# Fitting a nanobody to the ATP synthase epsilon chain

The site on the Mycoplasmatota ATP synthase epsilon chain poses a mixed chemical problem: its strands display aliphatic and aromatic side chains alongside threonines and lysines. A binder must cover the greasy surface without stranding the polar groups. Every structure and effect described here is computed, and none comes from a binding measurement.

Target sequence: MAENSYQFKILTPVGVKFNGEILRAEVRTPEGYIALMANNAPLVATAAPHVIYITHLDGRREAGIIDQATIYATRKIAKVFSLDFIWAKDVDVQAAKIAKQKLEARIKELTNHQEISAIELKLQYELLKLRESNHK

Starting nanobody: QVKLEESGGGLVQAGRSLRLSCAASEHTAFKYFSGWFRQAPGKERESVAVILGSGKGTSYADSVKGRFTISRDNAKKTLYLQMNSLKPEDTAVYYCAALVDIESFTFSWGQGTQVTVSS

Folding the sequences together gives this model.
């Protein structure tokens, strides 16, 4: 019986961060998980920063943090083009705390709603890094 | 086939500004991901600034943060790079690129425009 796997690629401006065959990718949303795997309906979306869980062919599950991104998914392949990507295990917690504090201070100084919204998305990315680095 | 054409390069004194433009044959060229890249003599091409199709997500190389601003005008089918406080280290050929076929992950690239910053 054939394995239900598909190709998955994460690209950022500085290069390819992941390219390989996986069992599934799971996106955590406030309403629950959305799975990206074989036989998904086709999807093209622009997304805010979010946590993704990759289940590798050997069954190992790994958490990553995707920044603002464009996602392309079909039944056979998922491709993510993200402004940044980091595995949860690689997060520099102190750097993320400093970035969080700077972004929070920046928001307090701003009055333009569009500028505030842009900084809030950057803050969301740092908060996700901190949240996932506190998990095992 | 989507075509991208850069303009606005030239010779400029350190501390001054330039604005690069990238005209696209179709505004759908910027639907997913586009940006500016540069290559200095003897170095690999590097990302300078990128913008998502939504227009809200941007990212900059550390060396240009606070000095460079990427923006887009969909009506004019044009991507911009405002380069302020230029340094000799910014000397490079600057390329515009856009993800034009998301299924194959195919990028279209411009031919490049030279920026030379004199001290």
């Amino acid at each position: 019986m054939a394995e239900n796997s598909y190709q998955f690629k994460i690209l950022t401006p500085v290069g390819v961060k992941f390219n390989g065959e996986i069992l599934r990718a799971e996106v955590r949303t406030p309403e629950g998980y959305i799975a990206l795997m074989a036989n998904n309906a086709p999807l093209v979306a622009t997304a805010a920063p979010h946590v993704i869980y990759i289940t590798h062919l050997d069954g190992r599950r790994e958490a990553g943090i995707i920044d603002q991104a464009t996602i392309y998914a079909t039944r056979k392949i998922a491709k993510v083009f993200s402004l940044d990507f980091i595995w949860a295990k690689d997060v520099d917690v102190q750097a993320a705390k400093i970035a969080k504090q700077k972004l929070e201070a920046r928001i307090k100084e701003l009055t333009n709603h569009q500028e505030i919204s842009a900084i809030e998305l950057k803050l969301q990315y740092e908060l996700l890094k901190l949240r996932e680095s506190n998990h095992k | 086939q989507v075509k991208l054409e850069e303009s606005g390069g030239g010779l400029v004194q350190a501390g001054r500004s330039l604005r690069l433009s990238c005209a696209a044959s179709e505004h759908t060229a910027f639907k997913y991901f586009s940006g500016w890249f540069r290559q200095a003599p003897g170095k690999e091409r590097e990302s300078v600034a990128v913008i998502l199709g939504s227009g809200k997500g941007t990212s900059y190389a550390d060396s240009v943060k606070g000095r460079f601003t990427i923006s887009r005008d969909n009506a004019k089918k044009t991507l911009y790079l405002q380069m302020n406080s230029l340094k000799p280290e910014d000397t490079a050929v600057y390329y515009c690129a856009a993800l034009v076929d998301i299924e194959s992950f195919t990028f279209s690239w411009g031919q490049g425009t030279q920026v030379t910053v004199s001290s």

Numbering is sequential along each chain and follows no antibody scheme. All mutations are in the binder, and each trial is compared with the current lead, initially the starting nanobody.

## Trial 1: S104A

S104A, when placed in the current lead, leaves predicted binding about where it was. Serine and alanine at this CDR3 position both only graze target K79, which suggests the hydroxyl contributes little. The mutation is not kept.

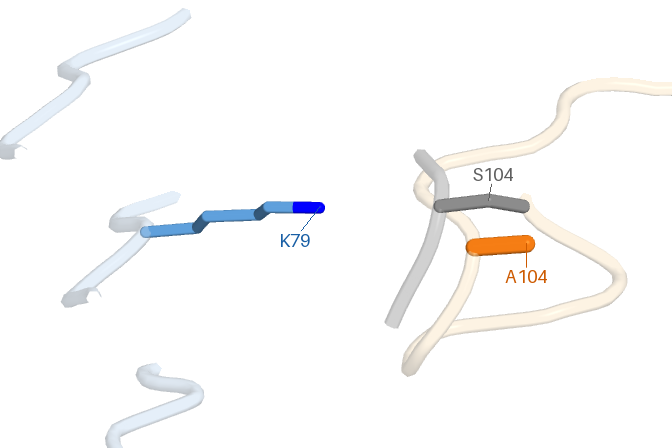
S104A beside target K79, with the old side chain gray, the new one orange and target residues blue. Each close-up shows one of several predicted models, with close polar atoms joined by dashes; the discussion ignores those that don't recur across predictions.

## Trial 2: L52A+G57V+F105I

In the event of L52A+G57V+F105I, predicted affinity decreases sharply. In the lead, CDR2's L52 rests against target Q68, A69 and L83, G57 skims Q68 and L83, and CDR3's F105 meets L11 and K79. Shrinking two hydrophobic side chains may cost coverage, but the variant has no reliable placement from which to tell. It is discarded.

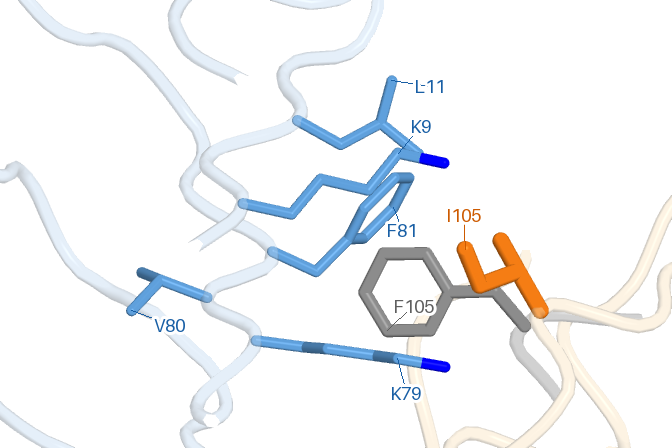
F105I near target L11, K79 and F81, with the variant overlaid on the earlier pose.

## Trial 3: Y32K+L52I+E103L

Predicted binding verdict for Y32K+L52I+E103L: greatly worsened. CDR1's Y32 normally covers target V44 and T70, while E103 lies against Y72 and hydrogen-bonds to K79 through the backbone. Lysine may suit the valine poorly, and isoleucine reshapes position 52, but the binding geometry is too uncertain to assign blame. The lead stands.

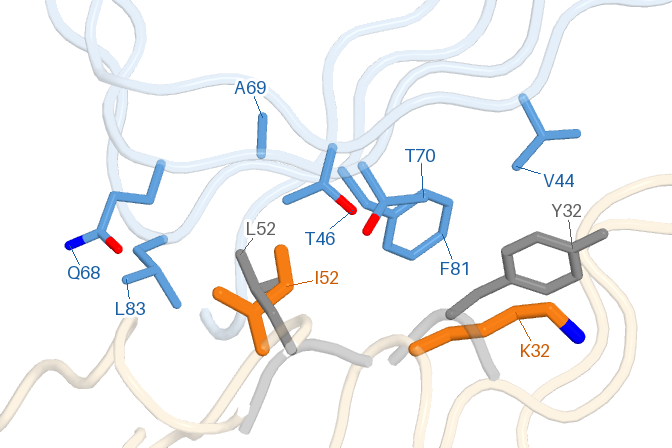
L52I and Y32K near target V44, Q68, T70 and L83.

## Trial 4: F33G+G57E+F105V

Here is what F33G+G57E+F105V does to this binder: it lowers predicted affinity steeply. It removes the CDR1 ring touching target F81, puts a charge near L83 and shortens the side chain facing L11. No dependable complex emerges to separate these effects, and the set is dropped.

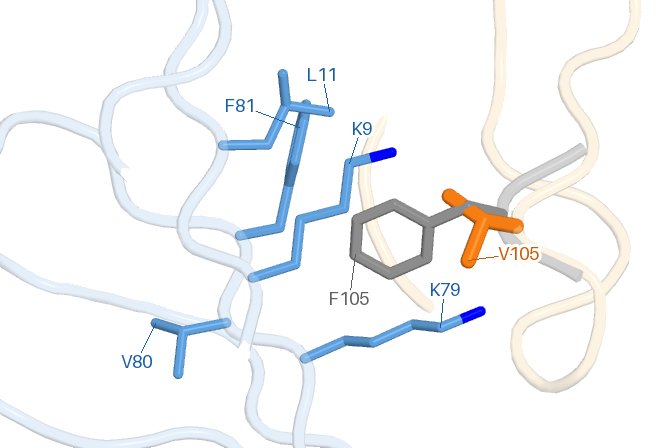
F105V near target L11, K79 and F81, superimposed on the earlier pose.

## Trial 5: L52F+S54G+F105P

With L52F+S54G+F105P, predicted affinity falls a long way. S54 has no stable target contact to lose. Phenylalanine could crowd L52's place beside target A69, and proline could distort CDR3, though neither idea can be checked without a credible pose. The lead is unchanged.

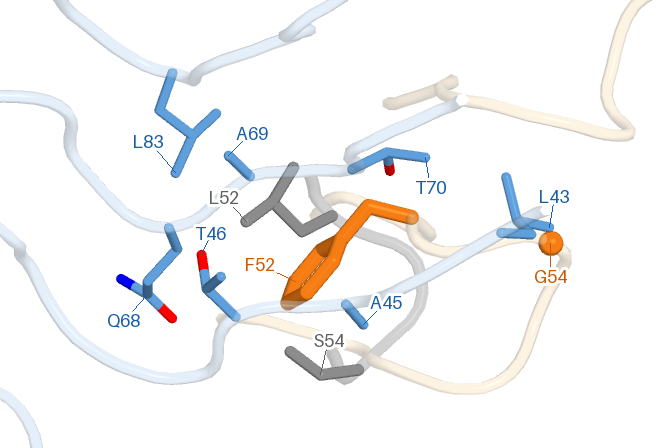
L52F and S54G near target T46, Q68, A69 and L83.

## Trial 6: F33G

F33G, placed alone in the current lead, shifts predicted binding strongly for the better. The glycine gives up F33's contact with target F81, but binder V50 now reaches F81 and binder F105 reaches target V80. The bulky ring plausibly kept its neighbors from settling onto the strand. This variant becomes the lead, and it suggests that trial 4's loss involved the other mutations.

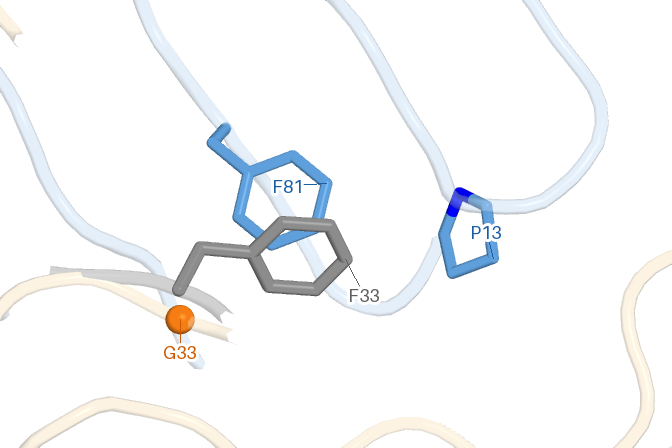
F33G near target P13 and F81.

## Trial 7: Y32P

In the event of Y32P, affinity is expected to decrease greatly. Proline retains the backbone hydrogen bond to target T70 but loses the tyrosine's packing against V44 and T70. That lost cover, or proline's constraint on CDR1, probably explains the drop. Y32 stays.

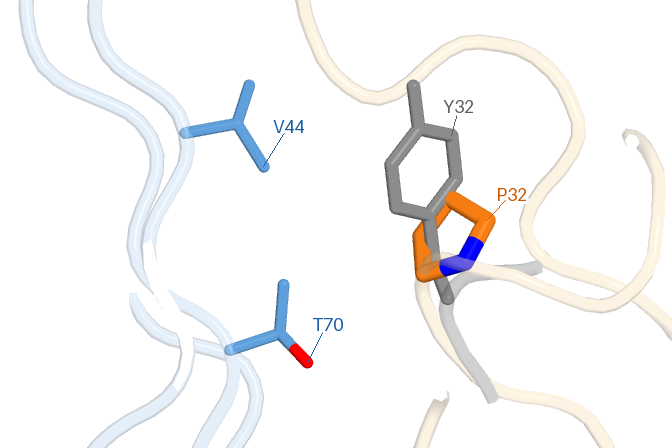
Y32P beside target V44 and T70.

## Trial 8: K31F+F105E+F107W

Predicted binding verdict for K31F+F105E+F107W: roughly steady. F31 reaches target V44, whereas K31 had no consistent partner. E105 trades the phenylalanine's contacts with target V80 and F81 for salt bridges to K9 and K79, and W107 keeps F81 but loses L11. Binder I102 also gains contact with K79, and E103 a hydrogen bond to Y72. Gains and losses appear to cancel, and the set is not adopted.

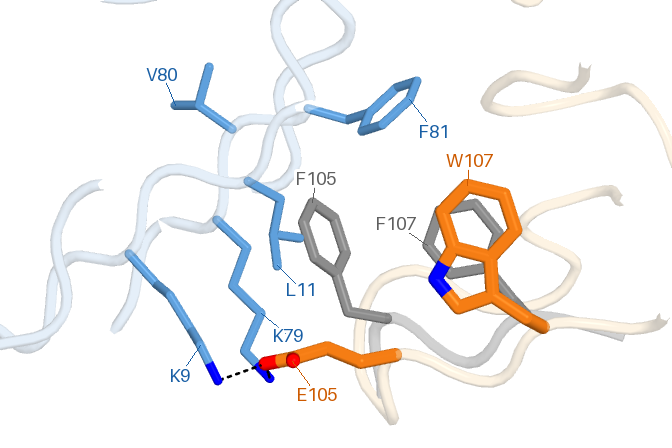
F105E and F107W near target K9, L11, K79 and F81.

## Trial 9: Y32L+I102F+F105L

Y32L+I102F+F105L lowers predicted affinity by a wide margin. F102 extends beyond target Y72 to T70, I71, K79 and F81. However, L32 only brushes V44 and T70, with no backbone hydrogen bond, and L105 loses V80 and F81 without gaining salt bridges. These losses may outweigh the broader contact at 102. The lead stands.

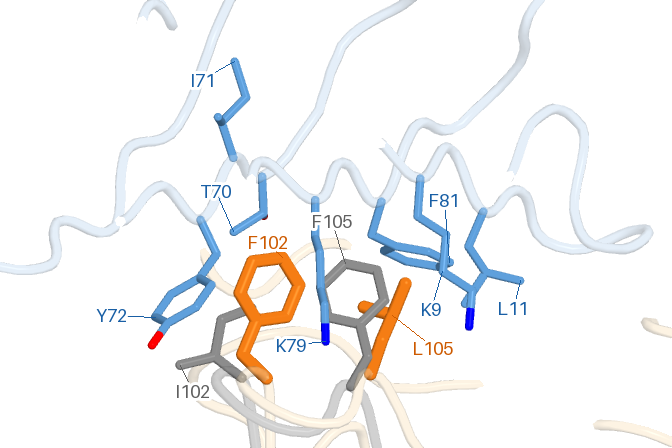
F105L and I102F near target L11, Y72, K79 and F81.

## Trial 10: G57D+S59Q+L99K

With G57D+S59Q+L99K, modelled affinity falls sharply. In the lead, G57 and S59 are small residues beside target L83, and L99 lightly touches F81. Larger polar or charged groups could be costly against these hydrophobic residues, although the variant cannot be placed with confidence. It is set aside.

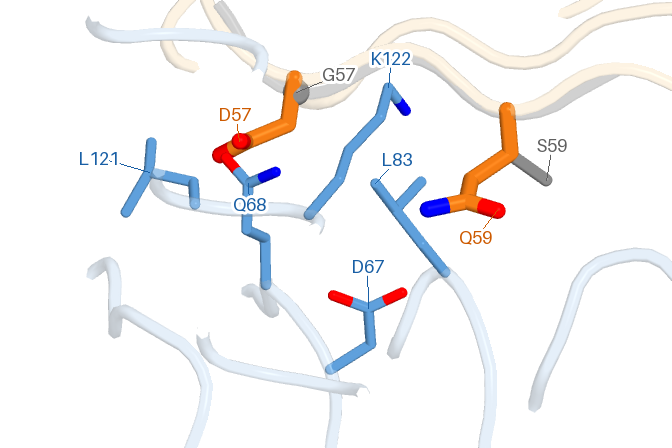
S59Q and G57D near target Q68, L83 and K122, overlaid on the earlier pose.

## Trial 11: I102L+F105E+F107W

I102L+F105E+F107W shifts predicted binding favorably and becomes the current lead. Where isoleucine met only target Y72, leucine also reaches I71, K79 and F81. As in trial 8, E105 pairs with target K9 and K79, W107 rests on F81, and E103 gains a hydrogen bond to Y72. Leucine's different branching may make the difference, but the absence of K31F also separates the two trials.

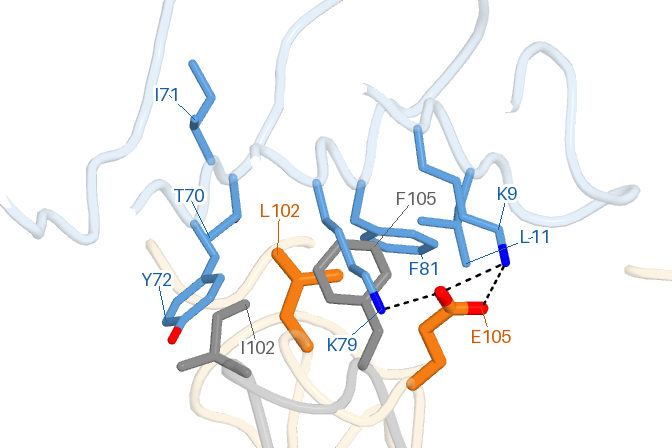
F105E and I102L near target K9, Y72, K79 and F81.

## Trial 12: L52I+G53H+L99Y

In the event of L52I+G53H+L99Y, predicted affinity decreases steeply. The lead's L52 now spans target Q68, A69, F81 and L83, with G53 close to T70 and L99 against F81. Adding two rings may overfill this region, but no trustworthy pose is available to show it. None of the three is kept.

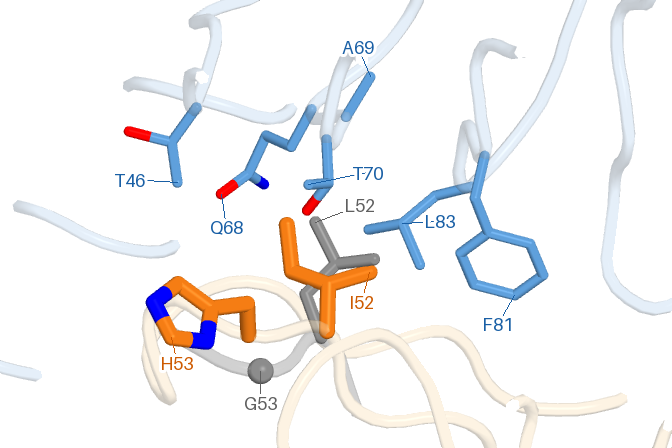
L52I and G53H near target Q68, T70, F81 and L83.

## Trial 13: Y32P+L52Q+L102T

Predicted binding verdict for Y32P+L52Q+L102T: much worsened. Y32P, already costly alone, again removes the ring beside target T70, while polar side chains replace two leucines touching F81. Lost hydrophobic contact is a reasonable guess, since the variant's position on the target is unresolved. The lead holds.

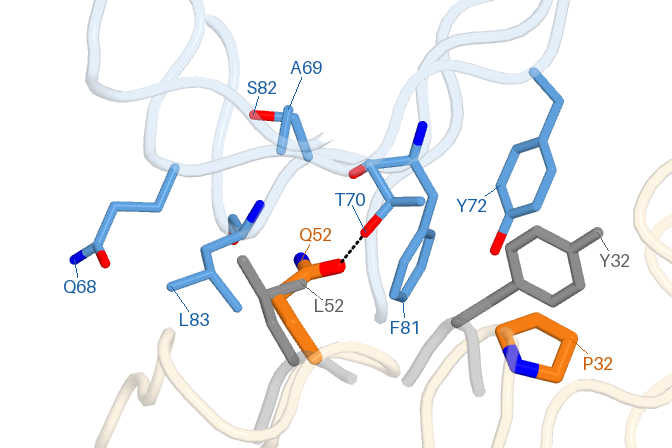
L52Q and Y32P near target Q68, T70, F81 and L83.

## Trial 14: G33A+G55S+L102W

G33A+G55S+L102W raises predicted affinity and takes over as the lead. W102 keeps the leucine's partners and adds target L11, T70 and V80, with a hydrogen bond to T70 and a backbone one to K79. A33 meets F81 more fully than glycine did. S55 newly skims target T46 and Q68, and binder S54 hydrogen-bonds to T46.

Meanwhile, binder Y32 loses its contacts with T70, and L99 its packing against F81. The broad indole, which can also donate a hydrogen bond, looks like the main gain, but no variant isolates it.

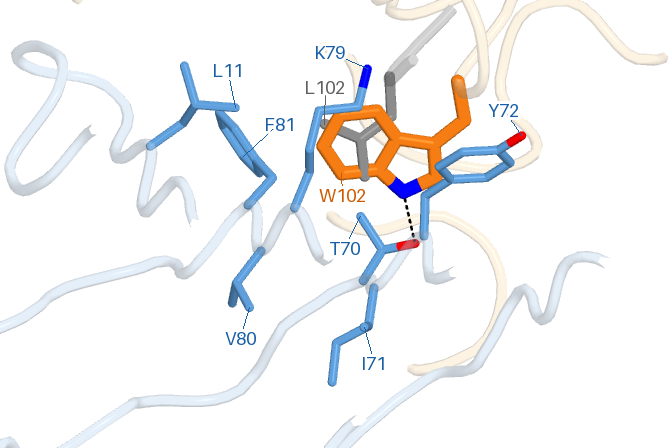
L102W among target L11, T70, Y72, K79 and F81.

## Trial 15: S54T+S104L+E105V

With S54T+S104L+E105V, computed affinity falls heavily. Valine cannot form E105's salt bridges to target K9 and K79, threonine may disturb S54's hydrogen bond to T46, and leucine adds bulk near K79. These remain possibilities, as the complex is not reliably modelled. The variant is rejected.

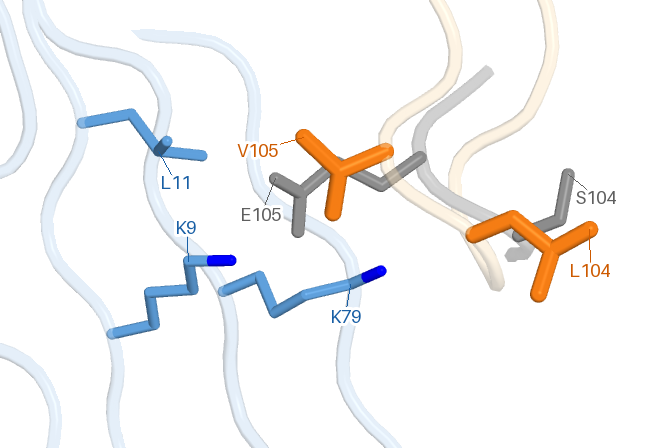
E105V and S104L near target K9, L11 and K79, laid over the earlier pose.

## Trial 16: L52T+S55F+G57E

L52T+S55F+G57E shifts predicted binding strongly for the worse. Threonine offers less hydrophobic surface to target F81 and L83, while a ring and a charge replace small residues near Q68. CDR2 may no longer fit, though no convincing pose confirms this. The lead is retained.

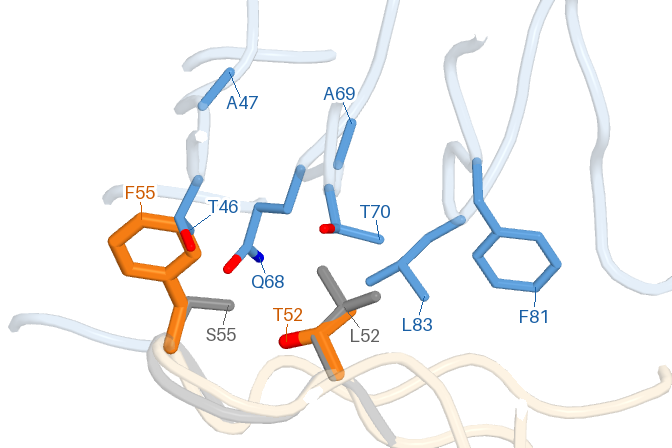
L52T and S55F near target T46, Q68, F81 and L83, overlaid on the earlier pose.

## The resulting design

The best design is the one from trial 14, which differs from the start by F33A+G55S+I102W+F105E+F107W. Its interface is confidently modelled, and its predicted binding is far better than the starting nanobody's.

Final sequence: QVKLEESGGGLVQAGRSLRLSCAASEHTAFKYASGWFRQAPGKERESVAVILGSSKGTSYADSVKGRFTISRDNAKKTLYLQMNSLKPEDTAVYYCAALVDWESETWSWGQGTQVTVSS

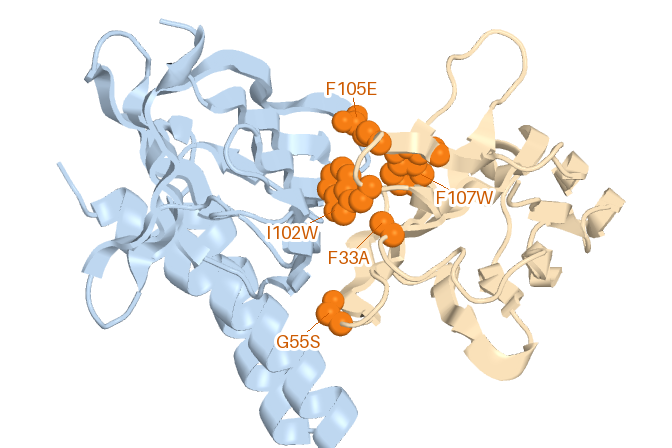
The whole final complex, with the target pale blue, the binder pale orange and side chains that differ from the start as orange spheres.

## What this target wants

The predictions favor a hydrophobic cluster around target F81, built from binder A33, V50, L52, W102 and W107. Position 33 does best small, apparently leaving room for its neighbors. Position 102 accommodates a tryptophan that spans the strands and hydrogen-bonds to target T70.

Around that cluster, the favored design has glutamate at 105 between target K9 and K79, E103 against Y72, serine at 54 bonding to T46, and tyrosine at 32 over V44. Binder S47 and V50 cover target P13, S59 meets L83, and T58 makes a backbone hydrogen bond to K122.

The predictions argue most directly against phenylalanine at 33 and proline at 32. Every variant that replaces L52, G57 or L99, or puts an aliphatic residue or proline at 105, also fares much worse. Those mutations always come with others, so they are grounds for caution and leave individual blame unsettled.